The target is the GOLD domain of human SEC14-like protein 2: KQQYEHSVQISRGSSHQVEYEILFPGCVLRWQFMSDGADVGFGIFLKTKMGERQRAGEMTEVLPNQRYNSHLVPEDGTLTCSDPGIYVLRFDNTYSFIHAKKVNFTVEV

The starting binder is a nanobody, numbered sequentially along its chain: DVQLVESGGGLVQPGGSLRLSCAASGFTFSSYTMGWFRQAPGKEREFIGAISGSGGSTWYAYSEKGRFTISRDNSKNTLYLQMNSLRPEDTAVYYCAAQSDRIYGGRYIEYWGQGTLVTVSS

Backbone model:
Amino acid sequence: KQQYEHSVQISRGSSHQVEYEILFPGCVLRWQFMSDGADVGFGIFLKTKMGERQRAGEMTEVLPNQRYNSHLVPEDGTLTCSDPGIYVLRFDNTYSFIHAKKVNFTVEV
Amino acid sequence: DVQLVESGGGLVQPGGSLRLSCAASGFTFSSYTMGWFRQAPGKEREFIGAISGSGGSTWYAYSEKGRFTISRDNSKNTLYLQMNSLRPEDTAVYYCAAQSDRIYGGRYIEYWGQGTLVTVSS
């Protein structure tokens, strides 16, 4: 049985970003997520600027944004981080103009 | 075959206006919520707004700030986007889309057009 540390509601046409600081090359990000009722987009990015939230197109793509049927089967994965920096896990619902998405997720560094 | 074909894009001066059209075929147009999106080079696709199948409800992304109006003519199977007070930041490829309100086979039915380029430049 999987319990998730975080839960977020993502409005139609929106996205949700979570930041994790990676201090050393070779650190591993591990994630798992499940969405309720429908698919959700997901990707991982590396910030190019300190401080402010960046749009996905302004950041370096580390894991390409793709849509996942995470409502059918939980998605999990790992990423070995080649560079230190602020890594951004981005849940994408920008393609949906009818339905919000609920995402439950866990991230380990 | 389902087709969504955008037209009406082009070069326009800042402050100008442009009306985009999306011709739909191959499905029951009045049964689908229709929407407009745009994508500038190097940026994410951005939701602009949507209109219900009947045309009775519209909703817009906050970022458009009331400059854009979505409408549809179900007798002509056509979706429109009226864009006013255009700025260089509005330069993008504009896409129309159709989405079902119910899931079929694990996903909502989605149809996308191929896009029309709008360039706003002096």

All structures and effects here come from comparing computed models, not from measurements.

The first round changes binder Ile103, in CDR3, to Leu. The isoleucine only grazes target Gly37. Taken on its own, the substitution appears to disfavor predicted binding. The variant has no reliable placement on the target, so contacts cannot explain why such a conservative change matters. Ile103 stays.

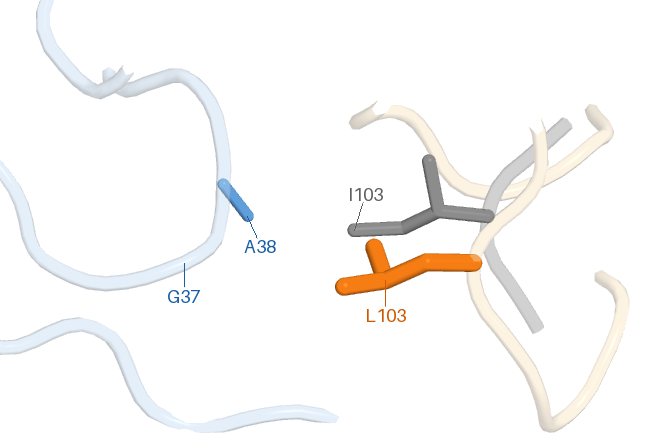
Ile103 to Leu near target Gly37 and Ala38, with the old side chain gray, the new one orange and target residues blue. Dashes in these pictures mark polar contacts in a single prediction; the text goes by what most predictions agree on, which may be fewer bonds.

Next comes Asp101 to Leu, at a CDR3 position that brushes target Ile98 and His99. Following this substitution, the binder is expected to hold the target less tightly. No dependable pose emerges, though one possibility is that a greasy side chain suits this lightly contacted spot poorly.

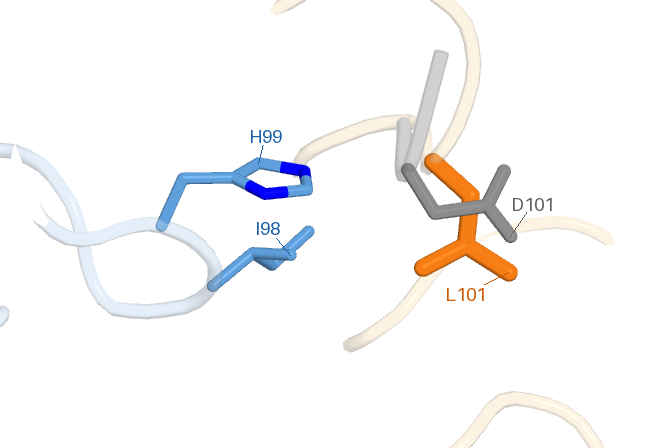
Asp101 to Leu, with target Ile98 and His99.

Round three changes the same residue at the edge of target Ile98 and His99, this time Asp101 to Arg. Here the binder ends up with worse predicted binding, again without a trustworthy pose. Since both a hydrophobic and a positive replacement lose, aspartate's short, acidic side chain may be what matters.

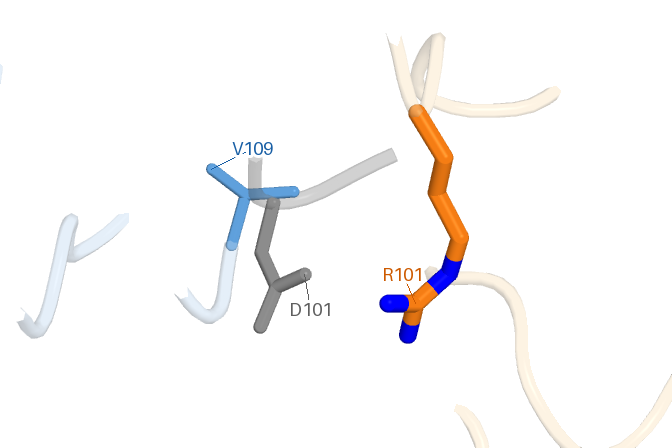
Asp101 to Arg, with the old binder overlaid on the new pose and target Val109 shown.

Round four combines Thr33 to Val, Gln99 to Glu, Ile103 to Ser and Glu110 to Asp. Binder Thr33, in CDR1, and Gln99, in CDR3, both lie against target Phe97 and Ile98, and Gln99 hydrogen-bonds to the backbone of target Tyr95 and Phe97. Binder Ile103 skims target Gly37, while Glu110 forms a salt bridge with target Arg67. Benchmarked against the starting design, the variant ranks lower for predicted binding. Its pose is uncertain, and no single substitution can be blamed.

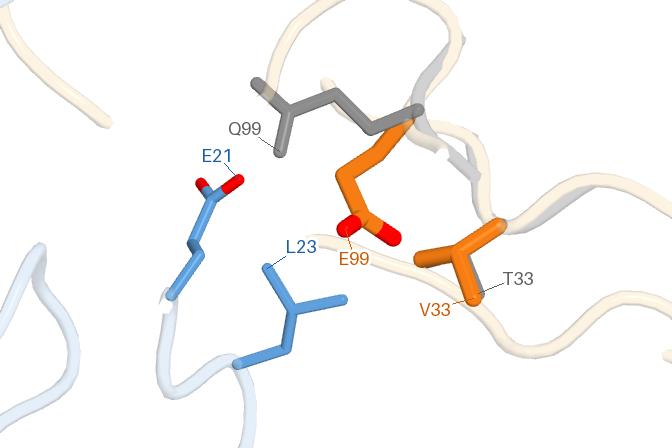
Gln99 to Glu and Thr33 to Val, with the old binder overlaid on the new pose and target Glu21 and Leu23 shown.

Round five is Ser100 to Asn, in CDR3, where the serine lightly touches target Ile98 and His99. The call on predicted affinity is up, making this the best design so far. The asparagine makes the same faint contacts, but its neighbor Asp101 gains a hydrogen bond to target His99. The benefit may be indirect, through the way the loop sits.

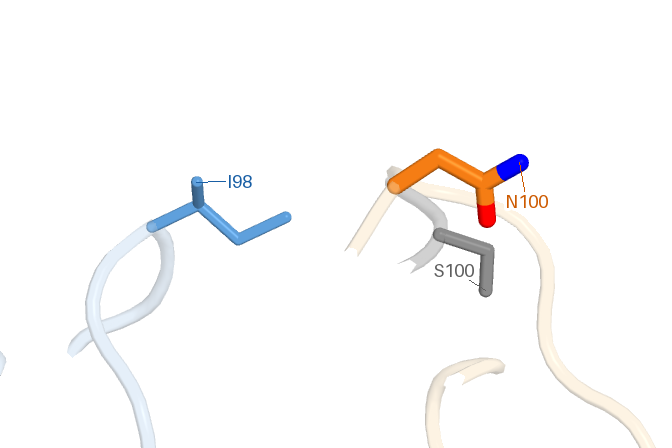
Ser100 to Asn, beside target Ile98.

Round six tries Tyr108 to Gln, replacing a CDR3 ring that rests on target Ala38 and His99. In isolation, this appears to weaken modelled binding. The glutamine hydrogen-bonds to target Ser96 and contacts Ile98. However, binder Asp101 loses its bond to target His99, and binder Arg107 loses contacts with target Asp39 and Asn69. The ring probably braces the surrounding loop, and it stays.

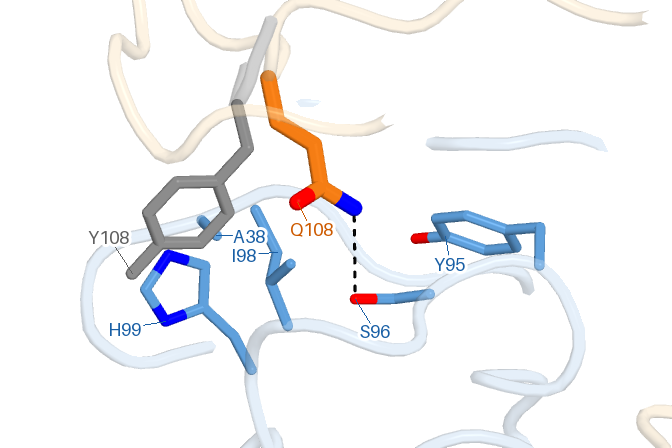
Tyr108 to Gln, with target Ala38, Ser96, Ile98 and His99.

Round seven brings Thr33 to Val together with three CDR3 substitutions: Tyr104 to Arg, Gly106 to Tyr and Ile109 to Glu. Thr33 sits against target Phe97 and Ile98, the Gly106 backbone hydrogen-bonds to target His71, and the other two make no lasting contact. Following these substitutions, the binder is predicted to bind more tightly, and all four carry forward. Val33 keeps the threonine's contacts, and positions 104 and 109 remain unengaged. Tyr106 keeps the backbone bond and adds packing against target Leu72, a plausible source of the gain that this round cannot isolate.

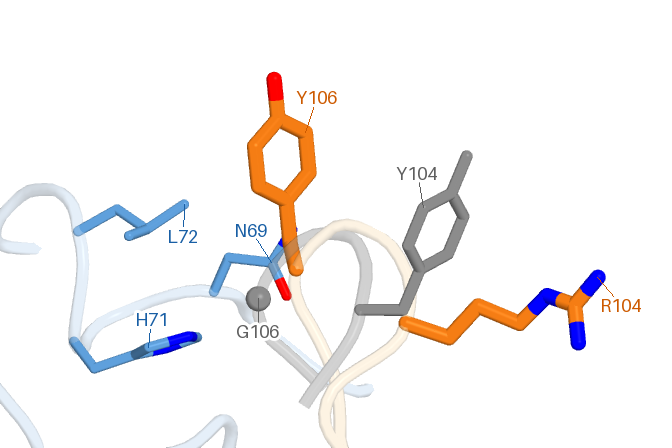
Gly106 to Tyr and Tyr104 to Arg, with target Asn69, His71 and Leu72.

Round eight is Arg107 to His. This CDR3 arginine lies against target Asp39, forms a salt bridge with it, and hydrogen-bonds to target Asn69 and the backbone of Arg67, despite that residue's like charge. With histidine, the binder ends up binding worse in the prediction. His107 only skims target Asp39 and Arg67, probably lacking the reach and charge to maintain the network.

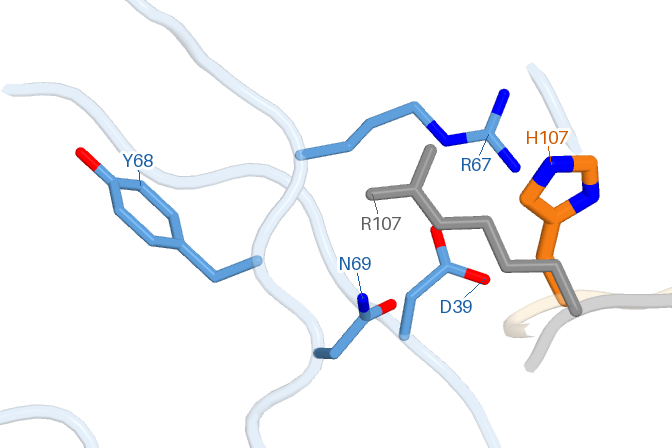
Arg107 to His, with target Asp39, Arg67, Tyr68 and Asn69.

Round nine changes binder Ala97, at the base of CDR3 and touching target Phe97, to Leu. Compared with the best design so far, the variant ranks lower for computed binding. Leucine still contacts that ring, but the salt bridge from binder Glu44 to target Arg90 disappears, as does the bond from binder Asp101 to target His99. The extra bulk may nudge the binder out of position.

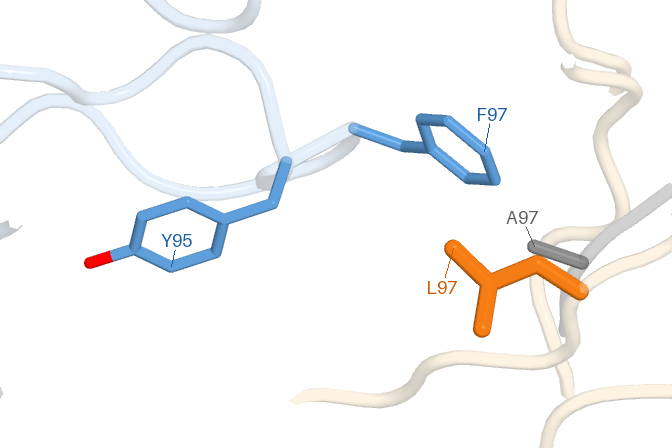
Binder Ala97 to Leu, with target Tyr95 and Phe97.

Round ten is Tyr106 to Arg, where the tyrosine leans on target Leu72 and bonds through its backbone to target His71. Predicted affinity comes out flat, so tyrosine stays. Arginine preserves both interactions, suggesting that its long aliphatic stem can stand in for the ring.

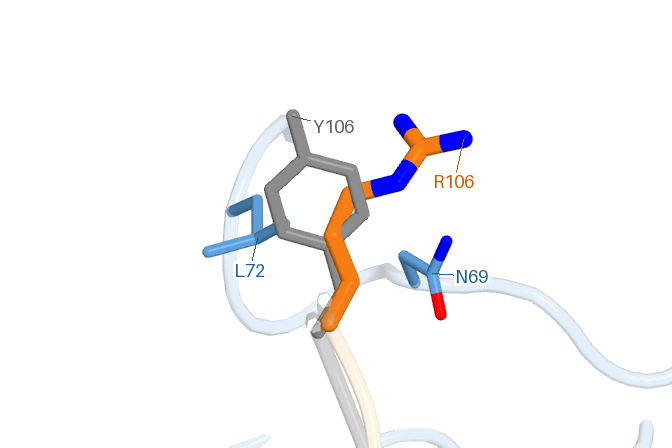
Tyr106 to Arg, with target Asn69 and Leu72.

Round eleven tries Gly56 to Ser, at a CDR2 position with no consistent target contact. By itself, the substitution appears neutral for predicted binding and is not kept. Serine makes no steady contact either, which likely explains the indifference.

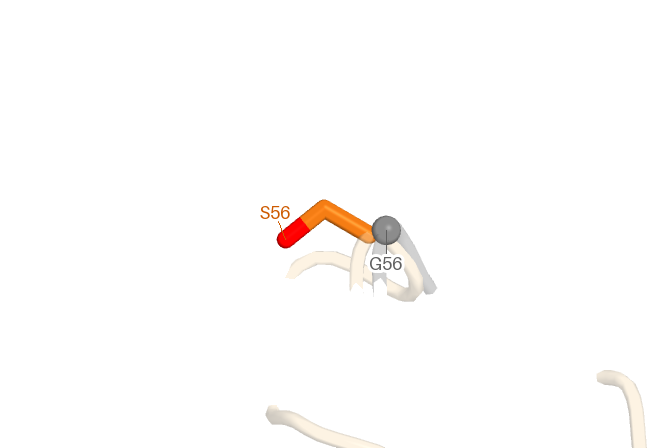
Gly56 to Ser, with no target residue near enough to draw.

Round twelve makes Gln99 to Glu alone. The glutamine bonds to the backbone of target Tyr95 and Phe97 and nestles against Phe97 and Ile98. After this substitution, the binder is expected to bind less tightly. Glutamate hydrogen-bonds along target Ser96 through His99, but the bond to target Tyr95 is gone, and binder Phe37 loses its packing there too. Glutamine's amide can donate a hydrogen bond to a backbone carbonyl, which a carboxylate cannot, and the new bonds may not repay the cost of burying a charge.

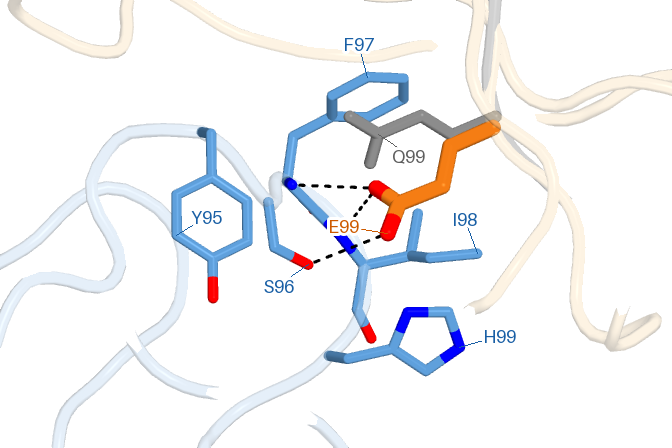
Gln99 to Glu, with target Tyr95 through His99.

Round thirteen is Val33 to Ser, where the valine contacts target Phe97 and Ile98. With serine, the binder ends up with better predicted binding and becomes the best design so far. Ser33 retains only the contact with target Phe97, and binder Ala97 no longer packs against that ring. These contacts do not explain the gain, although a smaller, polar residue may fit more comfortably.

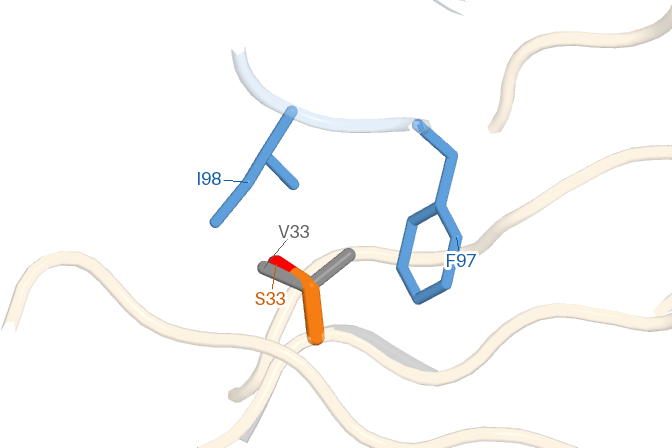
Val33 to Ser, with target Phe97 and Ile98.

Round fourteen tries Arg107 to Glu, at the residue engaging target Asp39, Asn69 and the Arg67 backbone. Benchmarked against the best design so far, this variant ranks far lower for predicted binding. Glutamate merely grazes target Gly37, His71 and Leu72, while binder Asp101 and Tyr106 lose their hydrogen bonds. Repulsion from target Asp39, on top of the lost arginine network, probably displaces the loop.

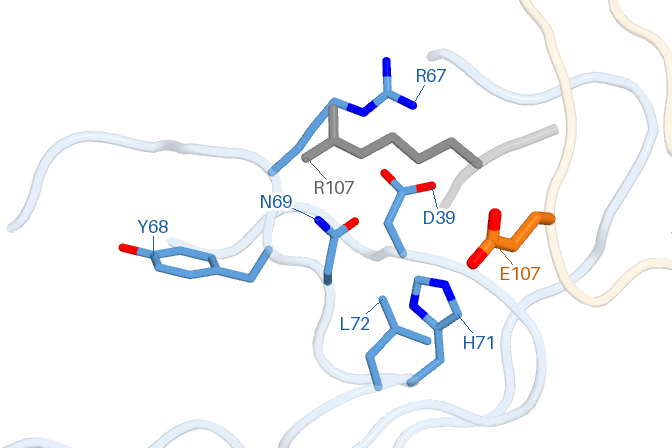
Arg107 to Glu, with target Asp39, Arg67, Asn69, His71 and Leu72.

Round fifteen returns Tyr106 to Gly, removing the side chain that lies on target Leu72. The verdict on predicted affinity is down, so tyrosine remains. The backbone bond to target His71 survives, but the Leu72 packing goes, and binder Arg107 loses its bond to the target Arg67 backbone. This supports a contribution from Tyr106 in round seven.

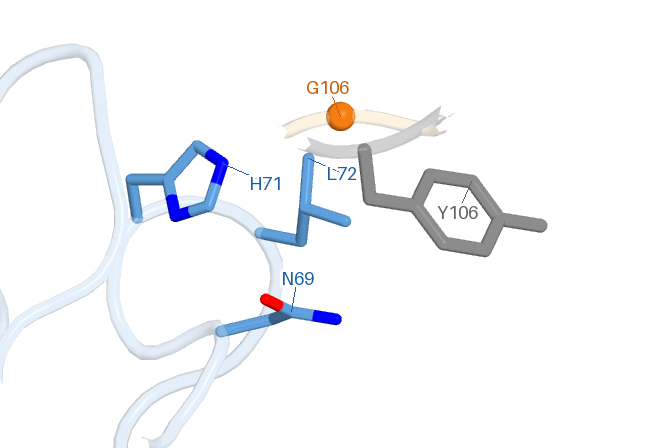
Tyr106 to Gly, with target Asn69, His71 and Leu72.

Round sixteen combines Ser33 to Thr, Asn100 to Thr, Tyr106 to Arg and Arg107 to Tyr. On the target, the serine touches Phe97, the asparagine brushes Ile98 and His99, the tyrosine meets His71 and Leu72, and the arginine engages Asp39, Arg67 and Asn69. Taken together, the substitutions appear to disfavor predicted binding strongly. Tyr107 trades the polar network for packing on target Leu72, and binder Trp59 and Asp101 lose their hydrogen bonds. Earlier rounds make position 107 the leading suspect, though it is not isolated here.

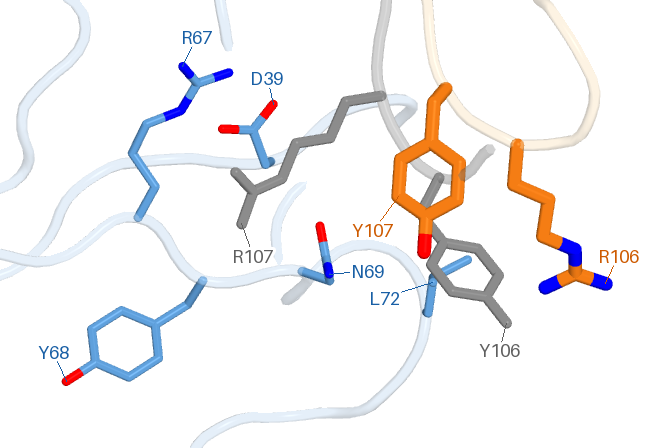
Arg107 to Tyr and Tyr106 to Arg, with target Asp39, Arg67, Asn69 and Leu72.

Round seventeen again has Ser33 to Thr, Tyr106 to Arg and Arg107 to Tyr, now with Arg104 to Pro. The first three start from the same contacts, and Arg104 has no stable partner on the target. Following these substitutions, the binder is predicted to bind far less tightly. No convincing pose is found. Losing Arg107 may again be costly, and proline could also restrict the loop.

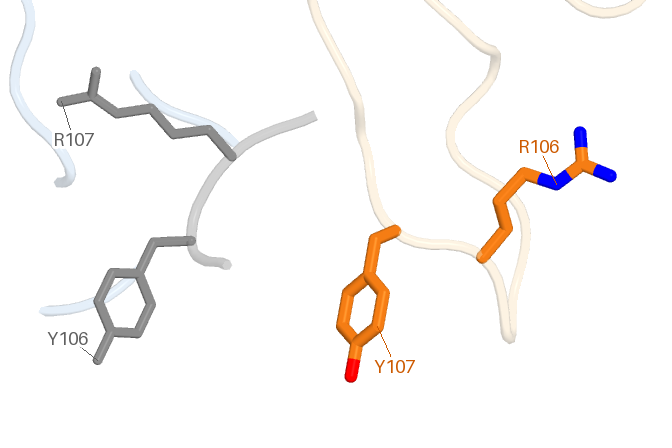
Arg107 to Tyr and Tyr106 to Arg, with the old binder overlaid on the new pose and no target residue near enough to draw.

Round eighteen makes Trp59 to Leu, Tyr106 to Met, Arg107 to Asn and Glu110 to Tyr. Trp59, in CDR2, lies against target Arg12, Phe97 and Ile98 and bonds to the Phe97 backbone. Tyr106 contacts target His71 and Leu72, Arg107 holds its polar network, and Glu110 pairs with target Arg67. As for this combination, the binder ends up with far worse predicted binding. The pose is unresolved, but altering several anchors at once is a likely cause.

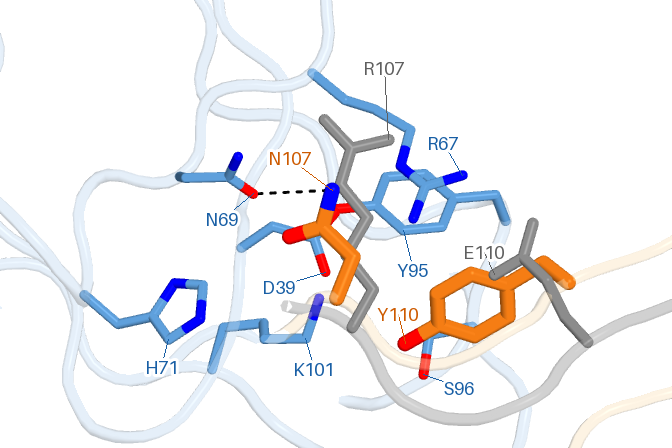
Arg107 to Asn and Glu110 to Tyr, with target residues including Asp39, Arg67, Asn69 and Tyr95.

The best design overall comes from round thirteen: DVQLVESGGGLVQPGGSLRLSCAASGFTFSSYSMGWFRQAPGKEREFIGAISGSGGSTWYAYSEKGRFTISRDNSKNTLYLQMNSLRPEDTAVYYCAAQNDRIRGYRYEEYWGQGTLVTVSS

It carries Thr33 to Ser, Ser100 to Asn, Tyr104 to Arg, Gly106 to Tyr and Ile109 to Glu. It is predicted to bind far better than the start, with moderate confidence in its interface.

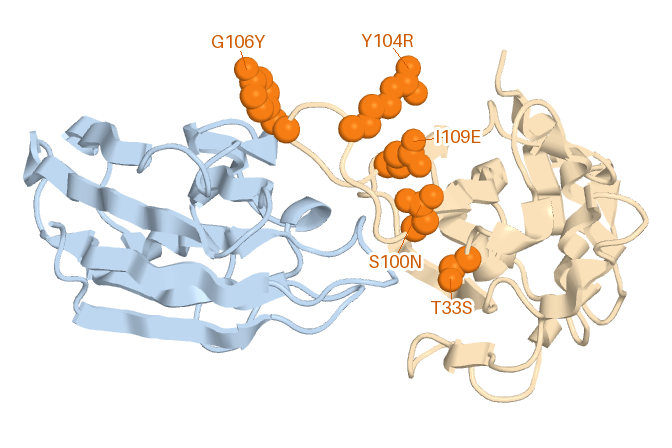
The final complex, with the target pale blue, the binder pale orange and side chains that differ from the start as orange spheres.

For this target, the predictions favor a binder that surrounds the loop residue Phe97. The binder does so with aromatic Phe37 and Phe47 from the framework, Trp59 and Ala50 from CDR2, and a neutral amide at 99 that bonds to the target backbone. Small residues are preferred nearby, with serine ahead of valine at binder position 33 and alanine ahead of leucine at 97.

In the rest of CDR3, they favor Arg107 reaching target Asp39, Arg67 and Asn69, and a side chain at 106 long enough to meet target Leu72, whether tyrosine or arginine. Binder Asn100, Asp101 and Tyr108 appear to support the contacts around target His99. Binder Glu44 and Glu110 pair with target Arg90 and Arg67, although neither is tested alone. The predictions argue against replacing Arg107, especially with an acid, and against glutamate at binder position 99, leucine or arginine at 101, leucine at 103, glycine at 106 and glutamine at 108.